The binder covered a broad patch on a fungal S1 motif domain-containing protein. This surface was built from strands with largely hydrophobic side chains, interspersed with arginines and bordered by loops, including one near the N-terminus.

Target sequence: MSTQSLAIPGQPLGPLSKHKPGPGTYVSSSQLFASIAGIQSVTSSDSGDASTVTISSAPIAATNVLPCVDAEVLARVTRITPRQATVAILVIGESVCADEFQGLIRVQDVRATEKDRVKIFESFRPGDIVRAQVISLGDQSNYYLSTASNKLGVIMATSEAGNAMYPTSWKEFKDPVTGQAEPRKVAKPF

The starting design was a 63-residue minibinder: RDFFEIMAEMAKDMSRAELIVILREVMKQVKRQKGKTFVYPPERYNREEAFERIASLLELLEQ

Structure prediction before any mutation:
Amino acid sequence: MSTQSLAIPGQPLGPLSKHKPGPGTYVSSSQLFASIAGIQSVTSSDSGDASTVTISSAPIAATNVLPCVDAEVLARVTRITPRQATVAILVIGESVCADEFQGLIRVQDVRATEKDRVKIFESFRPGDIVRAQVISLGDQSNYYLSTASNKLGVIMATSEAGNAMYPTSWKEFKDPVTGQAEPRKVAKPF
Amino acid sequence: RDFFEIMAEMAKDMSRAELIVILREVMKQVKRQKGKTFVYPPERYNREEAFERIASLLELLEQ
């Protein structure tokens, strides 16, 4: 019966008509909000009345976890060339990396389909945050990563003008200040 | 509508580790934007206030 998700302070958690405030929440304007960062839990009463929403904090620390095959990672793009994007791996699964690992997304590993039409410069730019999957432990210097799934790809991007962008489709982000679109390999959902 | 509500919606599908890293990267973007305004569609924020709110979230997450 419990559903768990991550919440941040100030996050709306739902109307008071269906939920009671529990530890880690506060009420504002007939809505429930998270007062701390943590794991959201919804607990039903035995009587079947309104559910209680609780936010519980759990400790987290950077660790020396190593990338392994099939692990999902978050990485920052540091360099691009026509053949590959070089990235710094920041998160492995549920662990923040204590040290950044270097990864490569090769042009053949960007998309599952139409691989011959992939261009690195239309997929990634330095500074992008990318969700990727480890496909090989690589050579002595790099882990090989893939974005060849609809759920993998760019999740945050900054425009050439320096503005935070938002995704508009599977293939582009848009700069809200200039109105210009920039191509990216975009992670779903968008 | 505002950036923090959007981050909360995204956080439903993120681990705590992922959220910490995303917020660190957003703080870098806020510092790099020129002027006194941080633009995140559809909202515009005072840049210093946005930075302080994000930093406070990170302190809570990293405890």

Every structure and outcome described here was computed, with effects on binding inferred from models of the complex rather than measured. The binder laid its second helix across the target's strands, with its first and third helices near the N-terminal loop. Each candidate was made from, and compared with, the best design so far, called the incumbent.

## Position 16 in the second helix

The first candidate changed R to W at position 16, and predicted binding was essentially unchanged. The arginine had rested against the target's L6 and I60 and hydrogen-bonded to the backbone of A58. Tryptophan lost that bond and the I60 contact, but kept L6 and lay against the target's G38, I39 and A58, while the binder's A17 gained contact with the target's V91. New nonpolar contact may have offset the lost polar one. The starting design remained the incumbent.

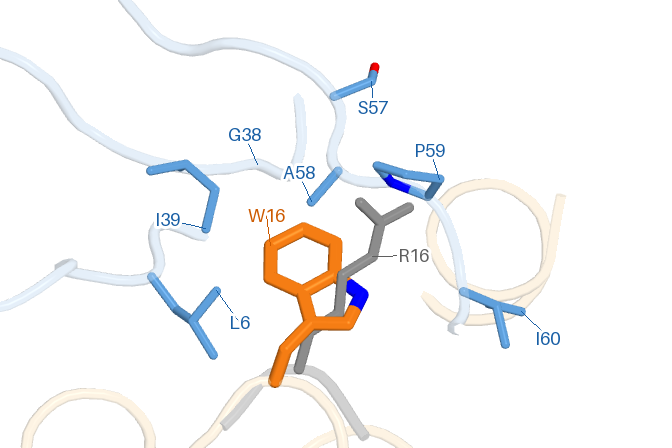
R to W at binder position 16 near the target's L6, G38, I39, A58 and I60, with the old side chain gray, the new one orange and target residues blue. In every panel, a dashed line is a polar contact in that particular model; the text follows the consensus of the predictions, so the two can differ.

## Position 11 in the first helix

Substituting A to I at position 11 had no clear predicted effect. Alanine had only grazed the target's L6. Although isoleucine offered more hydrophobic surface, the binder shifted and the new side chain found no consistent partner. The substitution was not retained.

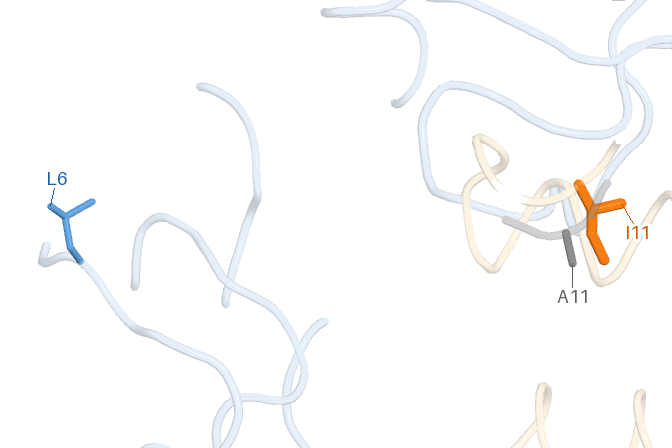
A to I at binder position 11, with the target's L6.

## Position 29 in the second helix

With Q to A at position 29, predicted affinity stayed about level. Glutamine had hydrogen-bonded to the target's T158, whereas alanine merely brushed M156. However, the binder's R32 now bonded to T158, and its Y40 replaced P41 against the target's Y166. These rearrangements may have made the glutamine dispensable, but the incumbent stood.

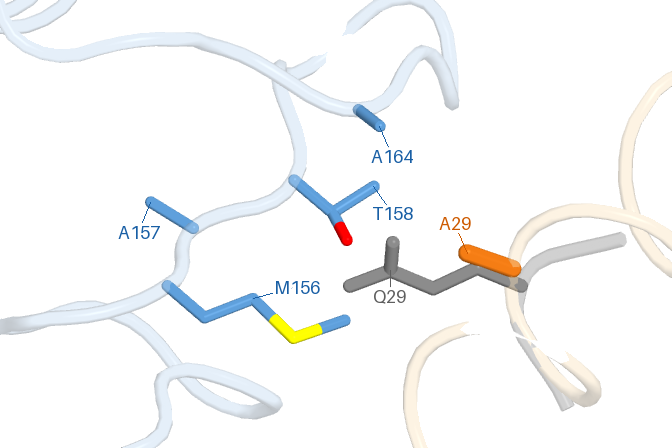
Q to A at binder position 29, near the target's M156 and T158.

## Positions 25 and 29

The next candidate combined E to K at position 25 with Q to N at position 29, and predicted binding was weaker. E25 had formed a salt bridge with the target's R76 and lain against I129 and M156, while Q29 had bonded to T158. The candidate could not be placed reliably on the target. Lysine would bring a positive charge near R76, and the shorter asparagine might not reach T158, but neither change was tested alone, so the cause remained uncertain. Both were discarded.

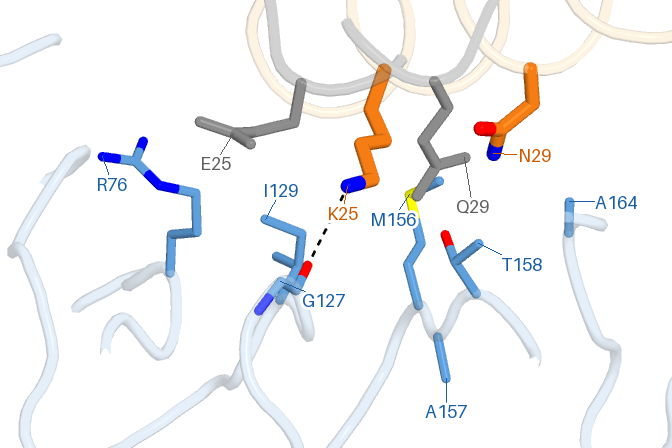
E to K at binder position 25 and Q to N at position 29, with the target's R76, I129, M156 and T158.

## Position 20 in the second helix

For I to E at position 20, the predicted effect was negative. Isoleucine had made only marginal contact with the target's I60, yet the glutamate candidate had no dependable binding arrangement. So light a contact did not explain the loss, although a carboxylate may have been poorly suited to the nonpolar surroundings of the target's I60 and V96. Isoleucine was kept.

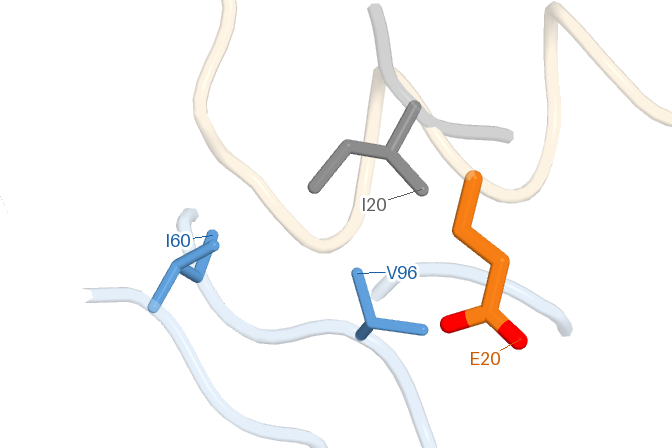
I to E at binder position 20, laid onto the earlier design's pose beside the target's I60 and V96.

## Position 25 in the second helix

Changing E to R at position 25 left predicted binding about the same. The salt bridge with the target's R76 disappeared, but arginine preserved the contacts with I129 and M156 and hydrogen-bonded to the backbone of G127. The binder's K28 no longer sat near the like-charged R76, although its E18 now approached the target's E72, and its P42 met Y166.

The salt bridge was therefore replaceable, and charge reversal alone could not readily explain the earlier result with lysine. Arginine's guanidinium group may have compensated by reaching the backbone. The incumbent retained E25.

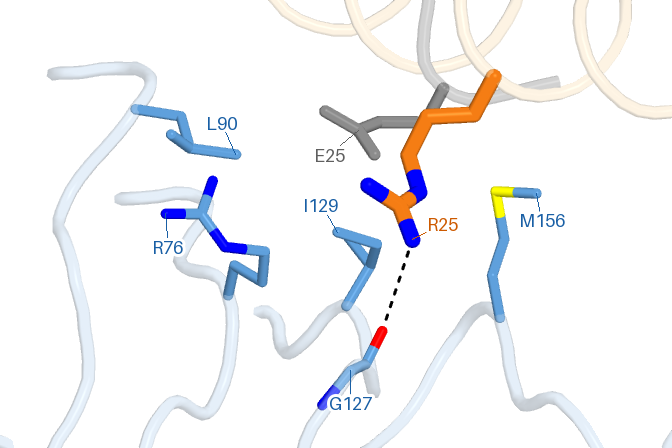
E to R at binder position 25, among the target's R76, G127, I129 and M156.

## Position 17 in the second helix

The substitution A to K at position 17 was predicted to diminish binding. Alanine had fitted against the target's E94, S95 and V96, and with lysine the model no longer settled on a credible complex. The nearby acidic E94 might have seemed an attractive partner, but the close approach of helix to loop probably left too little room for a long, charged side chain. Alanine stayed.

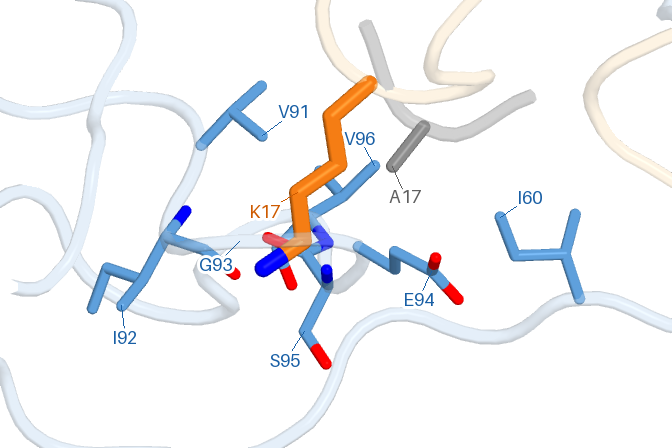
A to K at binder position 17, laid onto the earlier design's pose next to the target's E94, S95 and V96.

## Positions 11 and 61

When A to I at position 11 was paired with L to Q at position 61, predicted affinity fell. The binder's A11 had been in faint contact with the target's L6, and L61, in the third helix, had leaned on the target's A37. The candidate's placement was too uncertain to assign new contacts. Because the isoleucine had been tolerated alone, suspicion fell on the polar glutamine replacing a nonpolar contact, though an effect of the combination could not be excluded. Neither substitution was carried forward.

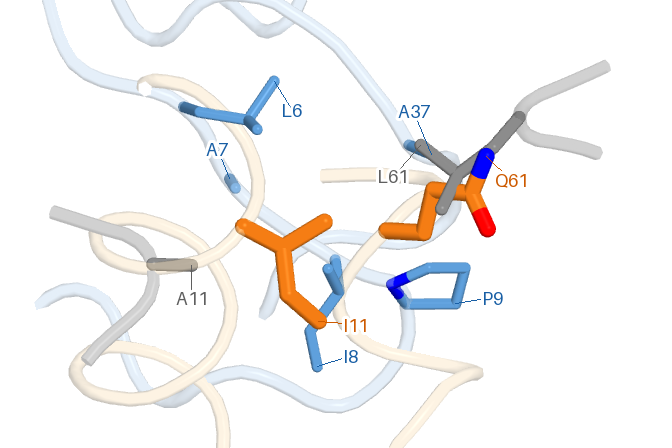
L to Q at binder position 61 and A to I at position 11, laid onto the earlier design's pose with the target's L6, I8, P9 and A37.

## Position 21 in the second helix

Predicted binding was weaker after the substitution V to N at position 21. Valine had nestled against the target's L90, V91 and V96, whereas the asparagine candidate yielded no trustworthy complex. Asparagine is similar in size, but its amide needs hydrogen-bond partners that these side chains cannot supply. The likely cost was that of burying a polar group in a hydrophobic patch, and valine was retained.

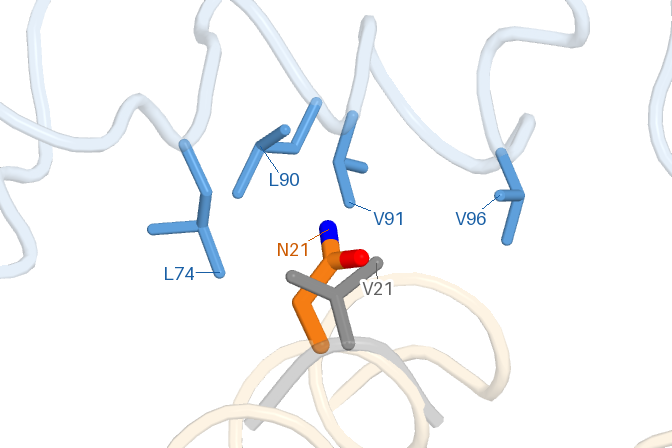
V to N at binder position 21, laid onto the earlier design's pose against the target's L74, L90, V91 and V96.

## Position 57 in the third helix

Replacing L with R at position 57 had a negative predicted effect. Leucine had only skimmed the target's I8 and P9, and arginine left the binder without a well-defined position. A large, charged side chain may have suited this nonpolar loop poorly or disturbed the binder's own helical packing; the contacts could not distinguish these explanations. The incumbent was unchanged.

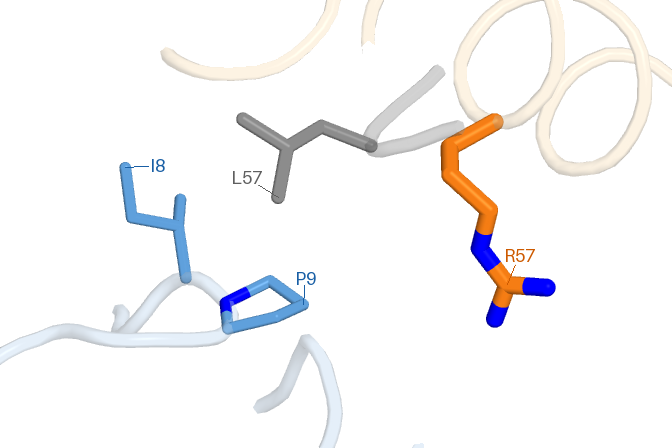
L to R at binder position 57, laid onto the earlier design's pose near the target's I8 and P9.

## Positions 8 and 60

A candidate carrying A to V at position 8 and L to N at position 60 showed little change in predicted affinity. The binder's A8 had lightly touched the target's I8 and Q11, and its L60 had rested on P9. Neither replacement maintained a steady contact with the target, which suggested that these peripheral contacts contributed little in this design. The pair was not adopted.

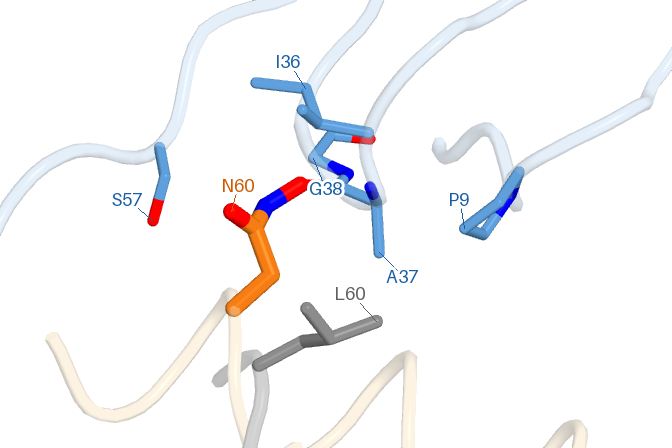
L to N at binder position 60, with the target's P9, I36, A37 and G38.

## Position 45 in the second strand

With Y to F at position 45, predicted affinity rose. Neither residue made a persistent contact with the target, so the contacts did not explain the gain. Removing the hydroxyl may have acted indirectly, through the binder's own structure. This candidate became the incumbent.

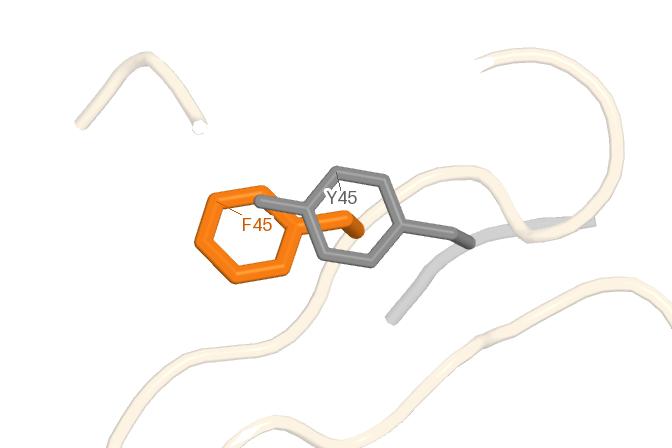
Y to F at binder position 45, with no target residue close enough to be drawn.

## Position 15 before the second helix

The substitution S to N at position 15 was predicted to boost binding. Serine, in the loop leading into the second helix, had lain against the target's E94. Asparagine kept that contact and added a hydrogen bond to the backbone of G93, plausibly because its longer side chain could reach the loop's main chain. The new incumbent carried both N15 and F45.

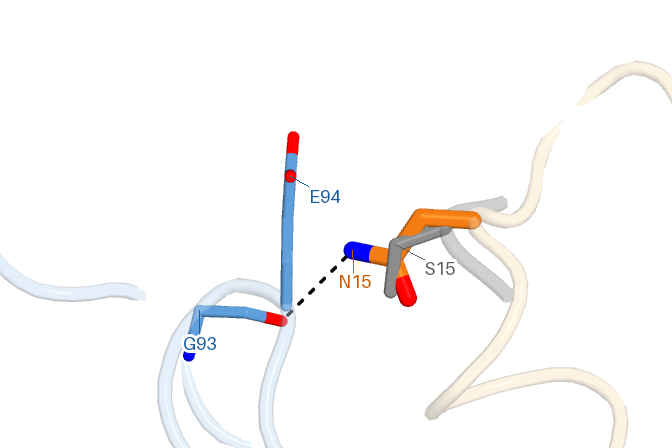
S to N at binder position 15, beside the target's G93 and E94.

## Positions 4 and 26

Introducing F to Y at position 4 together with V to I at position 26 gave stronger predicted binding. Phenylalanine, in the first helix, had had no stable contact with the target. Tyrosine lay along the target's I8, P9, G10 and Q11 and hydrogen-bonded to the backbone of that stretch, an interaction available to its hydroxyl but not to a plain phenyl ring.

In the second helix, V26 had barely reached the target's M156 in the incumbent, whereas the larger isoleucine sat firmly against it. The binder's A11 also gained contact with the target's L6. Both substitutions offered plausible benefits, but neither was isolated, so the gain belonged to the pair. Both entered the incumbent.

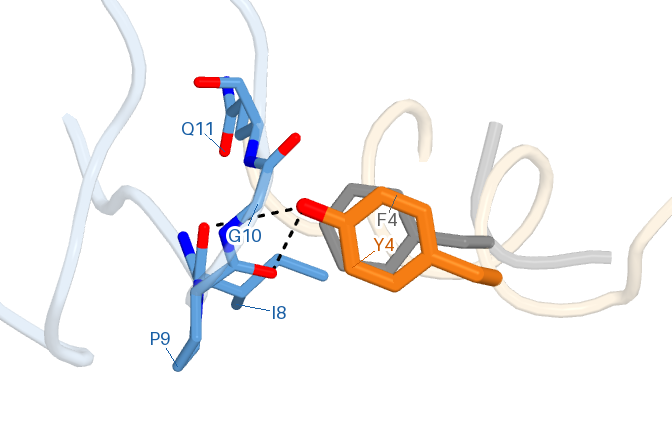
F to Y at binder position 4, with the old binder laid onto the new pose beside the target's I8, P9, G10 and Q11.

## Position 41 in the loop between strands

On changing P to Q at position 41, predicted affinity fell. In the incumbent, proline had been tucked against the target's A164, M165, Y166 and P176. Glutamine retained only Y166, although the binder's V39 gained contact with the target's P176. Proline's compact ring probably fitted this surface better, and may also have held the loop in shape. Proline was kept.

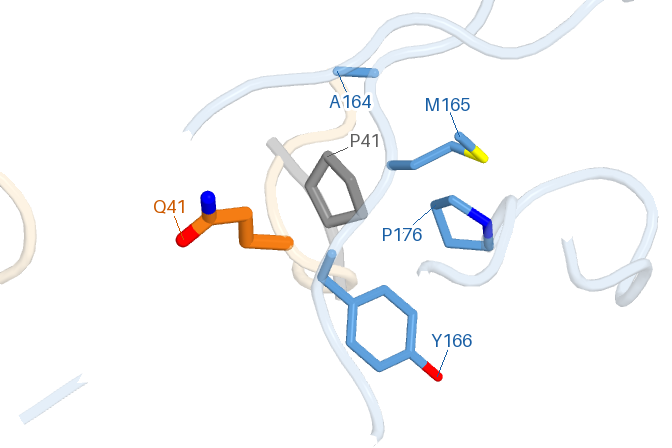
P to Q at binder position 41, with the target's A164, M165, Y166 and P176.

The best design overall thus carried F to Y at position 4, S to N at position 15, V to I at position 26 and Y to F at position 45. Its predicted binding was far stronger than that of the starting design, and its interface was modelled with confidence.

Final sequence: RDFYEIMAEMAKDMNRAELIVILREIMKQVKRQKGKTFVYPPERFNREEAFERIASLLELLEQ

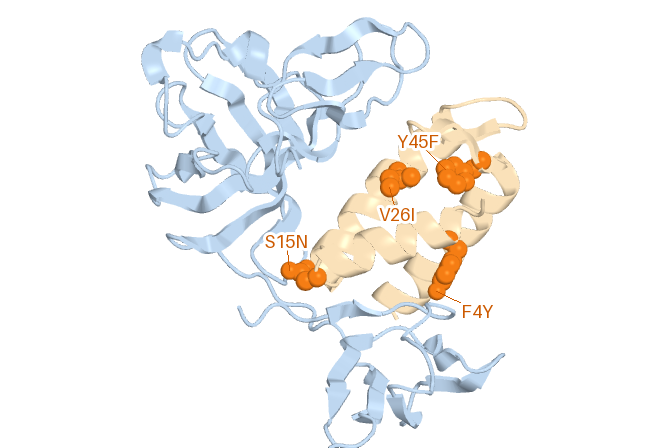
The whole final complex, with the target pale blue, the binder pale orange and the side chains that differ from the start as orange spheres.

## What the predictions favored

The predictions favored a hydrophobic face on the binder's second helix: a small residue at position 17 against the target's E94 to V96, valine at 21 against L90, V91 and V96, and isoleucine at 20 beside V96. The binder's I22, against the target's L74, I155 and M156, and the salt bridge from its E18 to the target's R131 persisted but were never varied.

Around this core, the models favored polar groups that reached the target's backbone, namely asparagine at 15 for G93 and tyrosine at 4 for I8 to Q11, the latter tested only alongside isoleucine at 26 against M156. They also preferred proline at 41 against the target's Y166 and its neighbors, and phenylalanine at 45 away from the interface.

Binder positions 8, 11, 16, 25, 29 and 60 each tolerated a replacement without predicted gain. The changes to avoid, according to the predictions, were lysine at 17, glutamate at 20, asparagine at 21, glutamine at 41 and arginine at 57, along with the pairings of K25 with N29 and I11 with Q61. Most of these put a polar or charged side chain where a nonpolar one had faced the target.